# Fitting a minibinder to the helices of FlgN

A helical protein surface that mixes oily side chains with charges and amides poses an awkward chemical problem. A binder has to cover the hydrophobic parts closely while leaving each polar group a partner or access to water. The target here, the flagellar protein FlgN from Gammaproteobacteria, presented such a surface to a 93-residue minibinder. Every structure and outcome below was computed, and none was measured.

Target sequence: MADTELLNLIETDINTCRQLLETLDLEFTALGERHIEQLQQLLQSKQPLLESLARNANRRTAILREHGHEASAEGFMAFAASAPDTARLAEQHQQLAALMETCQAANIRNGRLIRTNQVGVGSALNILRGNDGPALYNRSGSTTSSGSNRTYTRA

Starting binder: DDDDDDDDDELAEEMIEELKDNFGDDFLKEIAKEVEEAAKSKDEAKLAELKKKLEEREKKSKDETFKIQAKIALIILAFFLDNGSLSYALENN

Folding the sequences together gives this model.
């Protein structure tokens, strides 16, 4: 049944997001410790999790379209309104969205750490060559003024 | 410093520019330029190709400074790829 398949896909992705969040938190620690080899291992561990999310997202889209609904949050809710357990479908769909947003925030946090002073190219070279210790290396002289004009607009 | 979380693309571009400014090796400078172009166009296939190219060169090199710089570049490149994958999953939920 399509509603059972959607529930299974969402439950799988909820578990995948929990594993991804754990991995992103380990990555944060490894970035702070400058553990380059562990970072490379963690990046490899994330890849199948991200691939699974993409595969399941494609399958959910296909199921919604096969049943005459738009591949969107509104289309999902319209499908759920006609299913035997509307509340469970709606609840799990919202839980998955919140977990995905949490994972995205964690990834952004890790990207900031890469940039600010712990794995940045200049700082890493200083550490590896006979470093000056970990004091905040904040040379602002090479800020890029690339003038960003786009952010992904997502809640 | 402009560290608002909704500026991920700007932060990523700053990391690429830092790579280009700090790399002494012409290969790494060219990789950084190609990564910047691919990231702007959201060409994930090109980013994956560049990642593989960088991995192969890192393995072959005997220059420890180059190998360390290449590993750092790989970590930054993975950030772009992972951010794209998460955005895709969010858009299709």
């Amino acid at each position: 049944m399509a509603d059972t398949e959607l529930l299974n896909l969402i439950e799988t992705d909820i578990n995948t997001c929990r594993q991804l969040l754990e991995t992103l938190d380990l990555e944060f620690t490894a970035l702070g410790e400058r553990h380059i080899e562990q970072l490379q291992q963690l990046l490899q561990s994330k890849q199948p999790l991200l691939e699974s999310l993409a595969r399941n997202a494609n399958r959910r889209t296909a199921i919604l379209r096969e049943h005459g609904h738009e591949a969107s949050a509104e289309g999902f809710m319209a499908f759920a309104a006609s299913a035997p357990d509307t509340a469970r479908l709606a609840e799990q769909h919202q839980q998955l969205a919140a977990l995905m947003e949490t994972c995205q925030a964690a990834n952004i946090r890790n990207g900031r750490l890469i940039r600010t002073n712990q794995v940045g190219v200049g700082s890493a070279l200083n550490i590896l060559r006979g470093n000056d210790g970990p004091a905040l290396y904040n040379r602002s002289g090479s800020t890029t003024s690339s003038g960003s004009n786009r952010t992904y607009t997502r809640a | 410093d402009d560290d608002d979380d909704d500026d991920d693309d700007e932060l990523a571009e700053e990391m690429i520019e830092e790579l280009k400014d700090n790399f002494g090796d012409d290969f790494l400078k060219e990789i950084a330029k190609e990564v910047e172009e691919a990231a702007k166009s959201k060409d994930e296939a090109k980013l994956a190709e560049l990642k593989k190219k960088l991995e192969e060169r890192e393995k072959k090199s005997k220059d420890e400074t180059f190998k360390i710089q290449a590993k750092i570049a790989l970590i930054i490149l993975a950030f772009f790829l992972d951010n794209g994958s998460l955005s895709y999953a969010l858009e299709n939920n």

A script chose the substitutions. Each mutant was built on the incumbent, the best design so far, and compared with it.

## The fourth helix and the amino-terminal end

The binder's fourth helix supplied most of the starting interface. The first mutant, L86->F, changed a leucine on this helix that nestled against the target's L50, C103 and Q104. It was predicted to diminish binding sharply, and the starting design stayed in place. The mutant could not be placed on FlgN with confidence, so any explanation is an inference: a rigid aromatic ring may have been too bulky for a space that suited leucine.

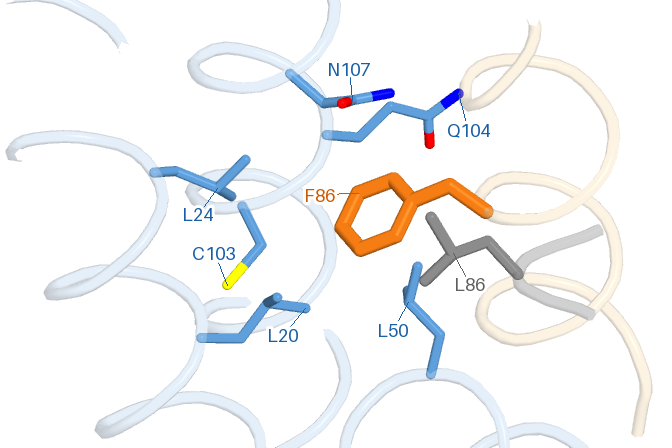
L86->F with target L20, L24, L50, C103, Q104 and N107, showing the old side chain in gray, the new one in orange and target residues in blue. In every panel, a dashed line is a polar contact in that particular model; the text counts only contacts that most of the models share.

D4->W lay in the binder's acidic amino-terminal loop, where the aspartate only grazed the target's R112. Predicted binding was essentially unchanged, and the substitution was dropped. The binder shifted its position, but the tryptophan found no lasting partner. A large hydrophobic side chain probably offers little without a surface to settle against.

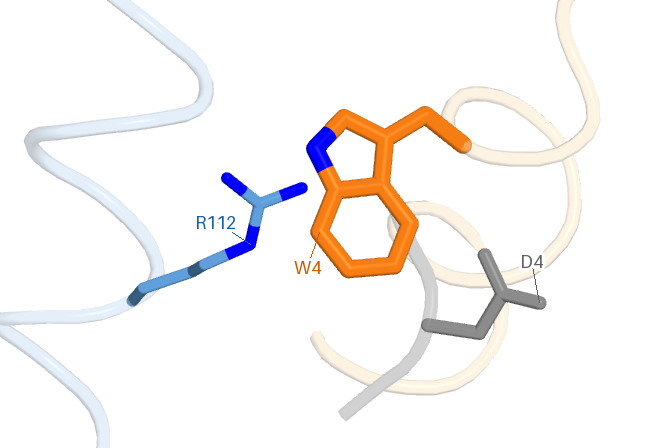
D4->W and target R112, with the old binder laid onto the new pose.

Near the end of the fourth helix, E91->Q removed the charge from a glutamate that had no consistent contact with FlgN. The change was predicted to diminish binding and was rejected. No reliable arrangement of the complex emerged, and the contacts did not explain the loss.

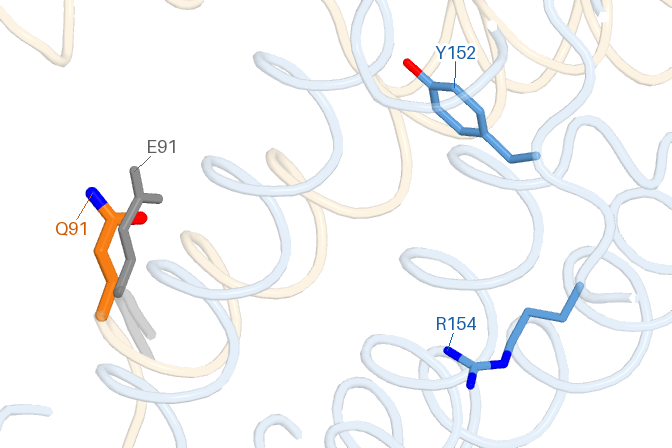
E91->Q, with target Y152 and R154.

The binder's K71 rested against the target's I36 and Q40 and formed a salt bridge with its E37. Shortening it, in K71->S, diminished predicted binding, so the lysine stayed. The mutant's placement was uncertain. Lysine offers a hydrocarbon stem for packing and a charged tip for pairing, and serine presumably could replace neither.

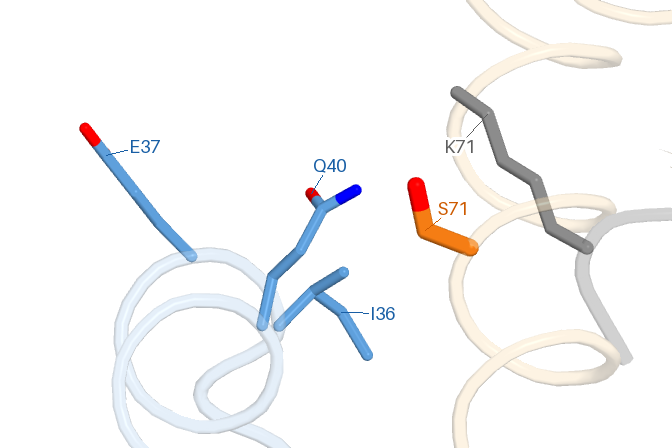
K71->S, with target I36, E37 and Q40.

On the binder's first helix, N22->Q lengthened an asparagine that just brushed the target's L125. This made no appreciable difference to predicted binding, and the incumbent held. The glutamine made no persistent contact, suggesting that the position was peripheral. Elsewhere, the binder's D82 came close to the like-charged E27 of the target, with no evident net cost.

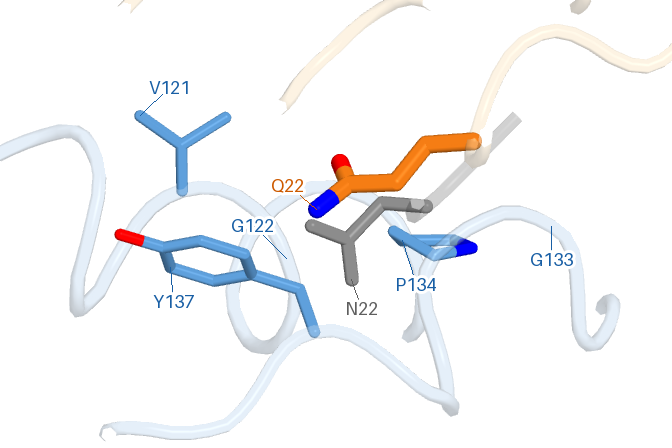
N22->Q, with target V121, G122, G133, P134 and Y137.

## From the middle of the fourth helix to the tail

A78->F put a ring where the binder's alanine had met the target's L43 with only a methyl group. Binding was predicted to diminish greatly, and alanine was retained. There was no trustworthy model of the new contacts. If a methyl group already reached the target, there was probably little room for phenylalanine, however well it matches leucine chemically.

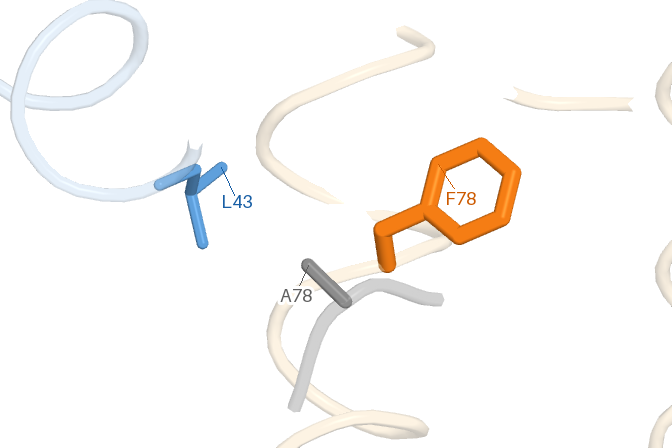
A78->F, with target L43.

About two turns along, S85->T added a methyl group to a serine that lay against the target's L50. This mutant was predicted to boost binding and became the incumbent. Threonine touched the same leucine, so the gain may have come from a snugger fit there, with a little more hydrophobic surface and the hydroxyl preserved.

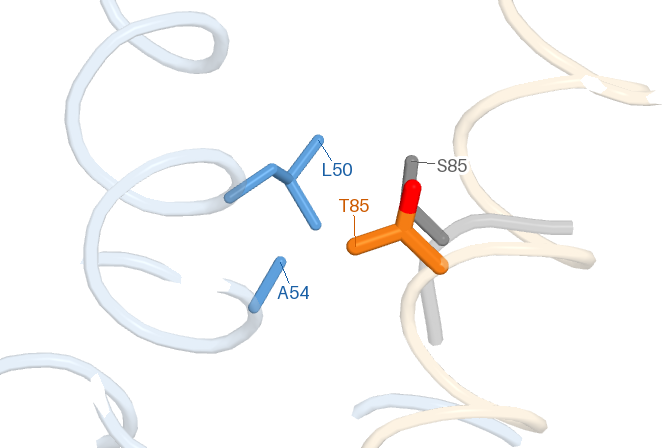
S85->T, with target L50 and A54.

The double mutant T85->L/Y88->L replaced that threonine, still beside target L50, along with a tyrosine that leaned on the target's N58 and hydrogen-bonded to it. Together the substitutions were predicted to diminish binding severely, and neither was kept. The binder's L85 still reached L50, whereas its L88 had no stable contact. Losing the tyrosine's reach and hydrogen bond was a plausible cause, but crowding at position 85 could not be excluded.

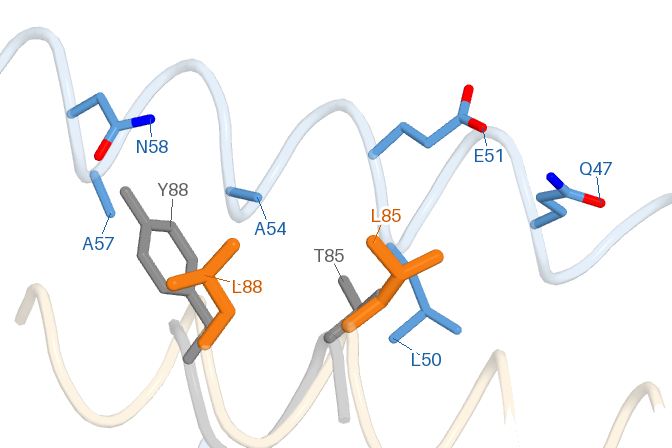
T85->L/Y88->L, with target Q47, L50, E51, A54, A57 and N58.

At the binder's carboxyl terminus, N93->L changed an asparagine that touched the target's L96 and M100 and made a backbone hydrogen bond to the target's H93. Predicted binding stayed about level, and asparagine remained. The leucine lay against target R60, H93, L96 and A97. Meanwhile, binder A89 gained a backbone hydrogen bond to target R60, and binder L86 lost contact with target N107. These gains and losses may simply have cancelled.

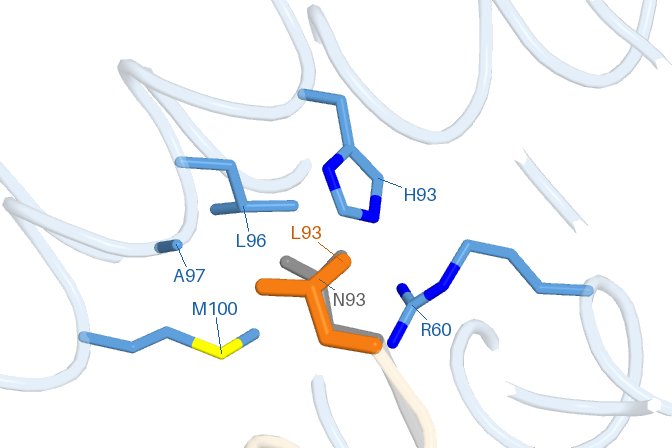
Binder N93->L, with target R60, H93, L96, A97 and M100.

## Where the first and fourth helices meet FlgN

E18->N swapped a first-helix glutamate, in contact with the target's V121, for a shorter, neutral amide. The result was a predicted boost to binding, and N18 joined T85 in the incumbent. The asparagine settled against target Q118, while binder A89 lost its contact with target M100. A carboxylate is costly to strip of water, so a neutral residue may have been easier to accommodate beside valine and glutamine.

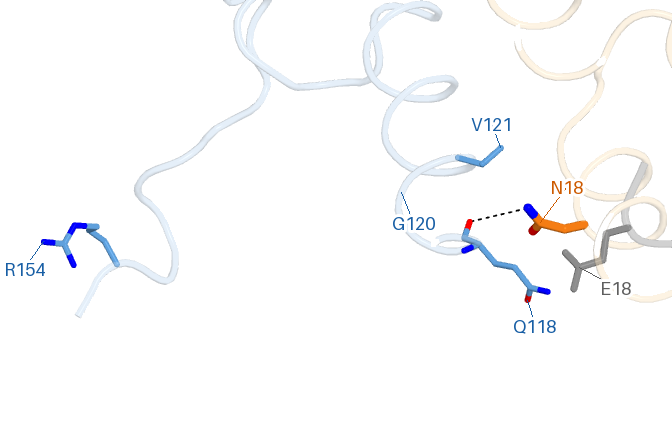
E18->N, with target Q118, G120, V121 and R154.

L86->F then came up again in this new background, where the leucine still touched the target's L50, C103 and Q104. Once more it was predicted to diminish binding sharply and was discarded. This time the contacts could be read. The ring kept those partners and also reached target L20, and binder N93 gained target L96, but binder I68 lost target L128. The larger residue may have levered the far end of the helix away, outweighing the extra local contact.

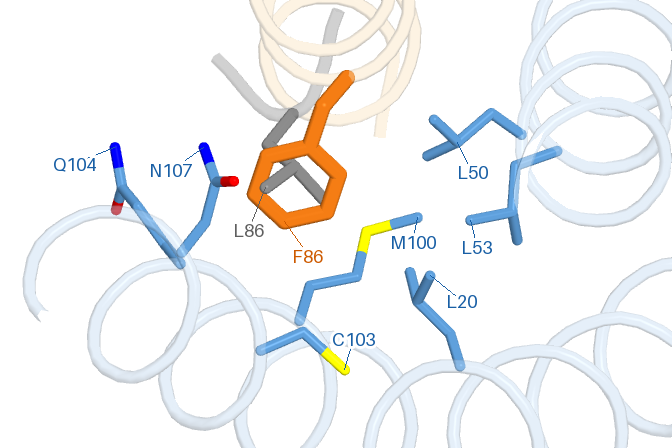
L86->F, with target L20, L50, L53, M100, C103, Q104 and N107.

The binder's M15 lay against the target's I114 and R115, and M15->Q gave it a polar side chain of similar length. Predicted binding diminished steeply, leaving the incumbent in place. The glutamine held no consistent contact and the binder shifted, its I76 leaving target I114 as its N93 picked up target L96. Methionine's flexible, nonpolar chain probably helped seat the first helix in a way that a water-loving amide could not.

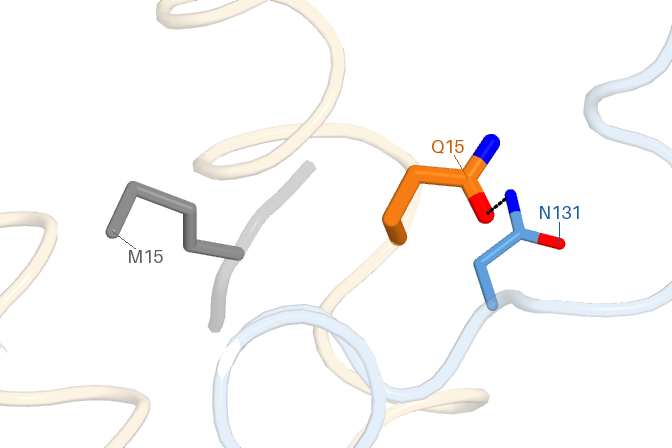
M15->Q and target N131, with the old binder laid onto the new pose.

N83->D introduced a charge, with almost no change of shape, at a fourth-helix position that skimmed the target's Q104, N107 and I108. The mutant was predicted to diminish binding and was set aside. Aspartate still brushed Q104 and N107, binder N93 gained target L96, and binder D82 now sat near target E27. Repulsion among the acidic groups, or the cost of partly burying a new charge, could have accounted for the decline.

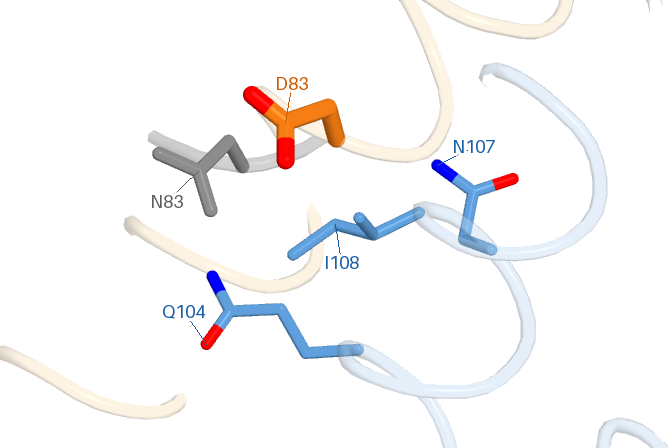
N83->D, with target Q104, N107 and I108.

In N18->D/T85->A, the outgoing asparagine had touched the target's Q118, and the threonine its L50. The pair diminished predicted binding and was not carried forward. Yet D18 formed a salt bridge with target R115, and A85 still met L50. The binder's D8, L11 and A89 also gained contacts with target I108, R112 and M100, respectively. Restoring the negative charge, trimming the threonine, or both may have cost more than those additions returned.

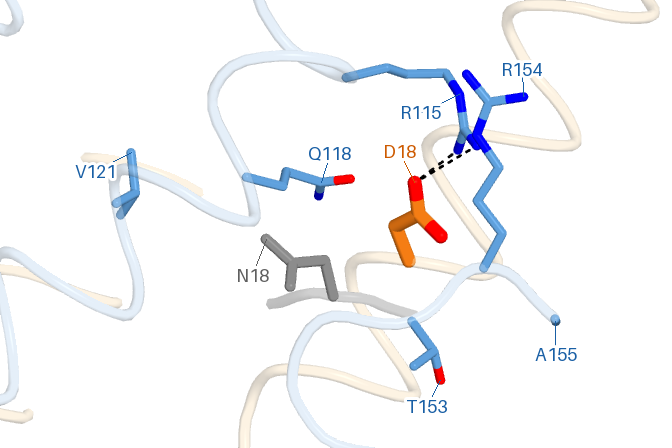
N18->D, with target Q118, R115, V121, T153, R154 and A155.

N18->L/I72->Q altered the asparagine beside target Q118 and a fourth-helix isoleucine that rested on target V121. This combination was predicted to boost binding, and it replaced the incumbent. L18 stayed against Q118, while Q72 only grazed target A124. Binder L11 gained target R112, and binder I76 lost target I114. Leucine may have offered better packing while keeping position 18 neutral, and glutamine may have suited the edge of the interface. Neither was tested alone, so the credit could not be divided.

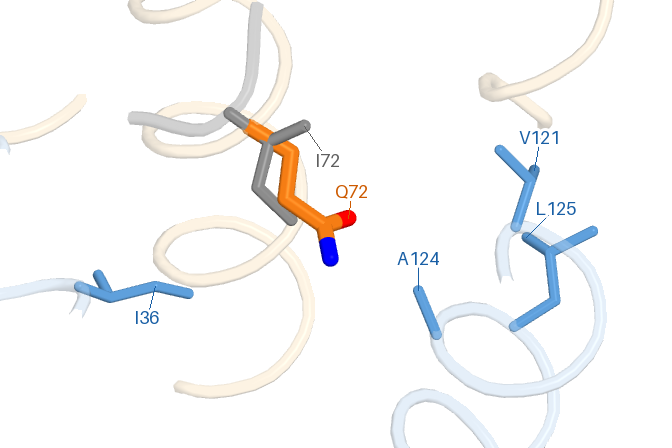
I72->Q, with target I36, V121, A124 and L125.

## The whole interface

That mutant was the best design overall. It differed from the start by E18->L/I72->Q/S85->T, which together were predicted to boost binding greatly, and its interface was modelled with confidence.

Final binder: DDDDDDDDDELAEEMIELLKDNFGDDFLKEIAKEVEEAAKSKDEAKLAELKKKLEEREKKSKDETFKIQAKQALIILAFFLDNGTLSYALENN

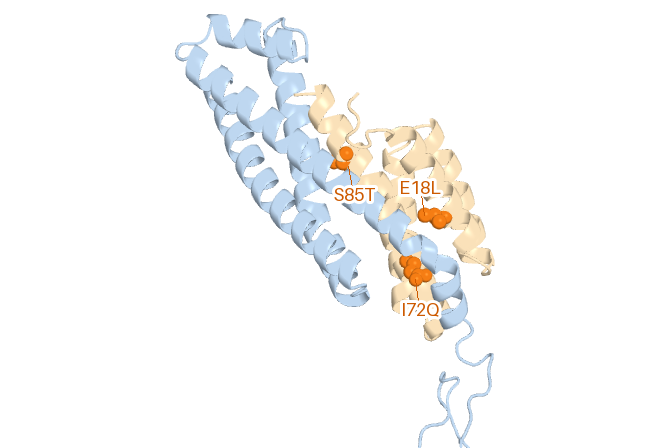
The whole final complex, with FlgN in pale blue, the binder in pale orange and the side chains that differ from the start as orange spheres.

The predictions favored a binder whose fourth helix matched FlgN's hydrophobic surface in size as well as chemistry. That meant a small alanine at position 78 against target L43, threonine at 85 against target L50, and leucine at 86 among target L50, C103 and Q104. Binder I75, F79 and L90 extended this surface, though they were never varied.

Around those residues, the predictions favored side chains with reach and a polar tip: lysine at 71 beside target I36 and Q40, and probably tyrosine at 88 for target N58. The salt bridges from binder E14 to target R115 and from binder D82 to target K46 appeared in both the starting and final models but went untested. On the first helix, the preference was for nonpolar methionine at 15 against target I114 and a neutral residue at 18 beside target Q118, with the best result from leucine there paired with glutamine at 72.

The predictions argued against phenylalanine at binder positions 78 and 86, glutamine at 15, serine at 71, aspartate at 83 and, for unclear reasons, glutamine at 91. Extra hydrophobic bulk at either end of the chain brought no predicted benefit. What this site appeared to favor most was a close, uncrowded fit along the two helices that faced it.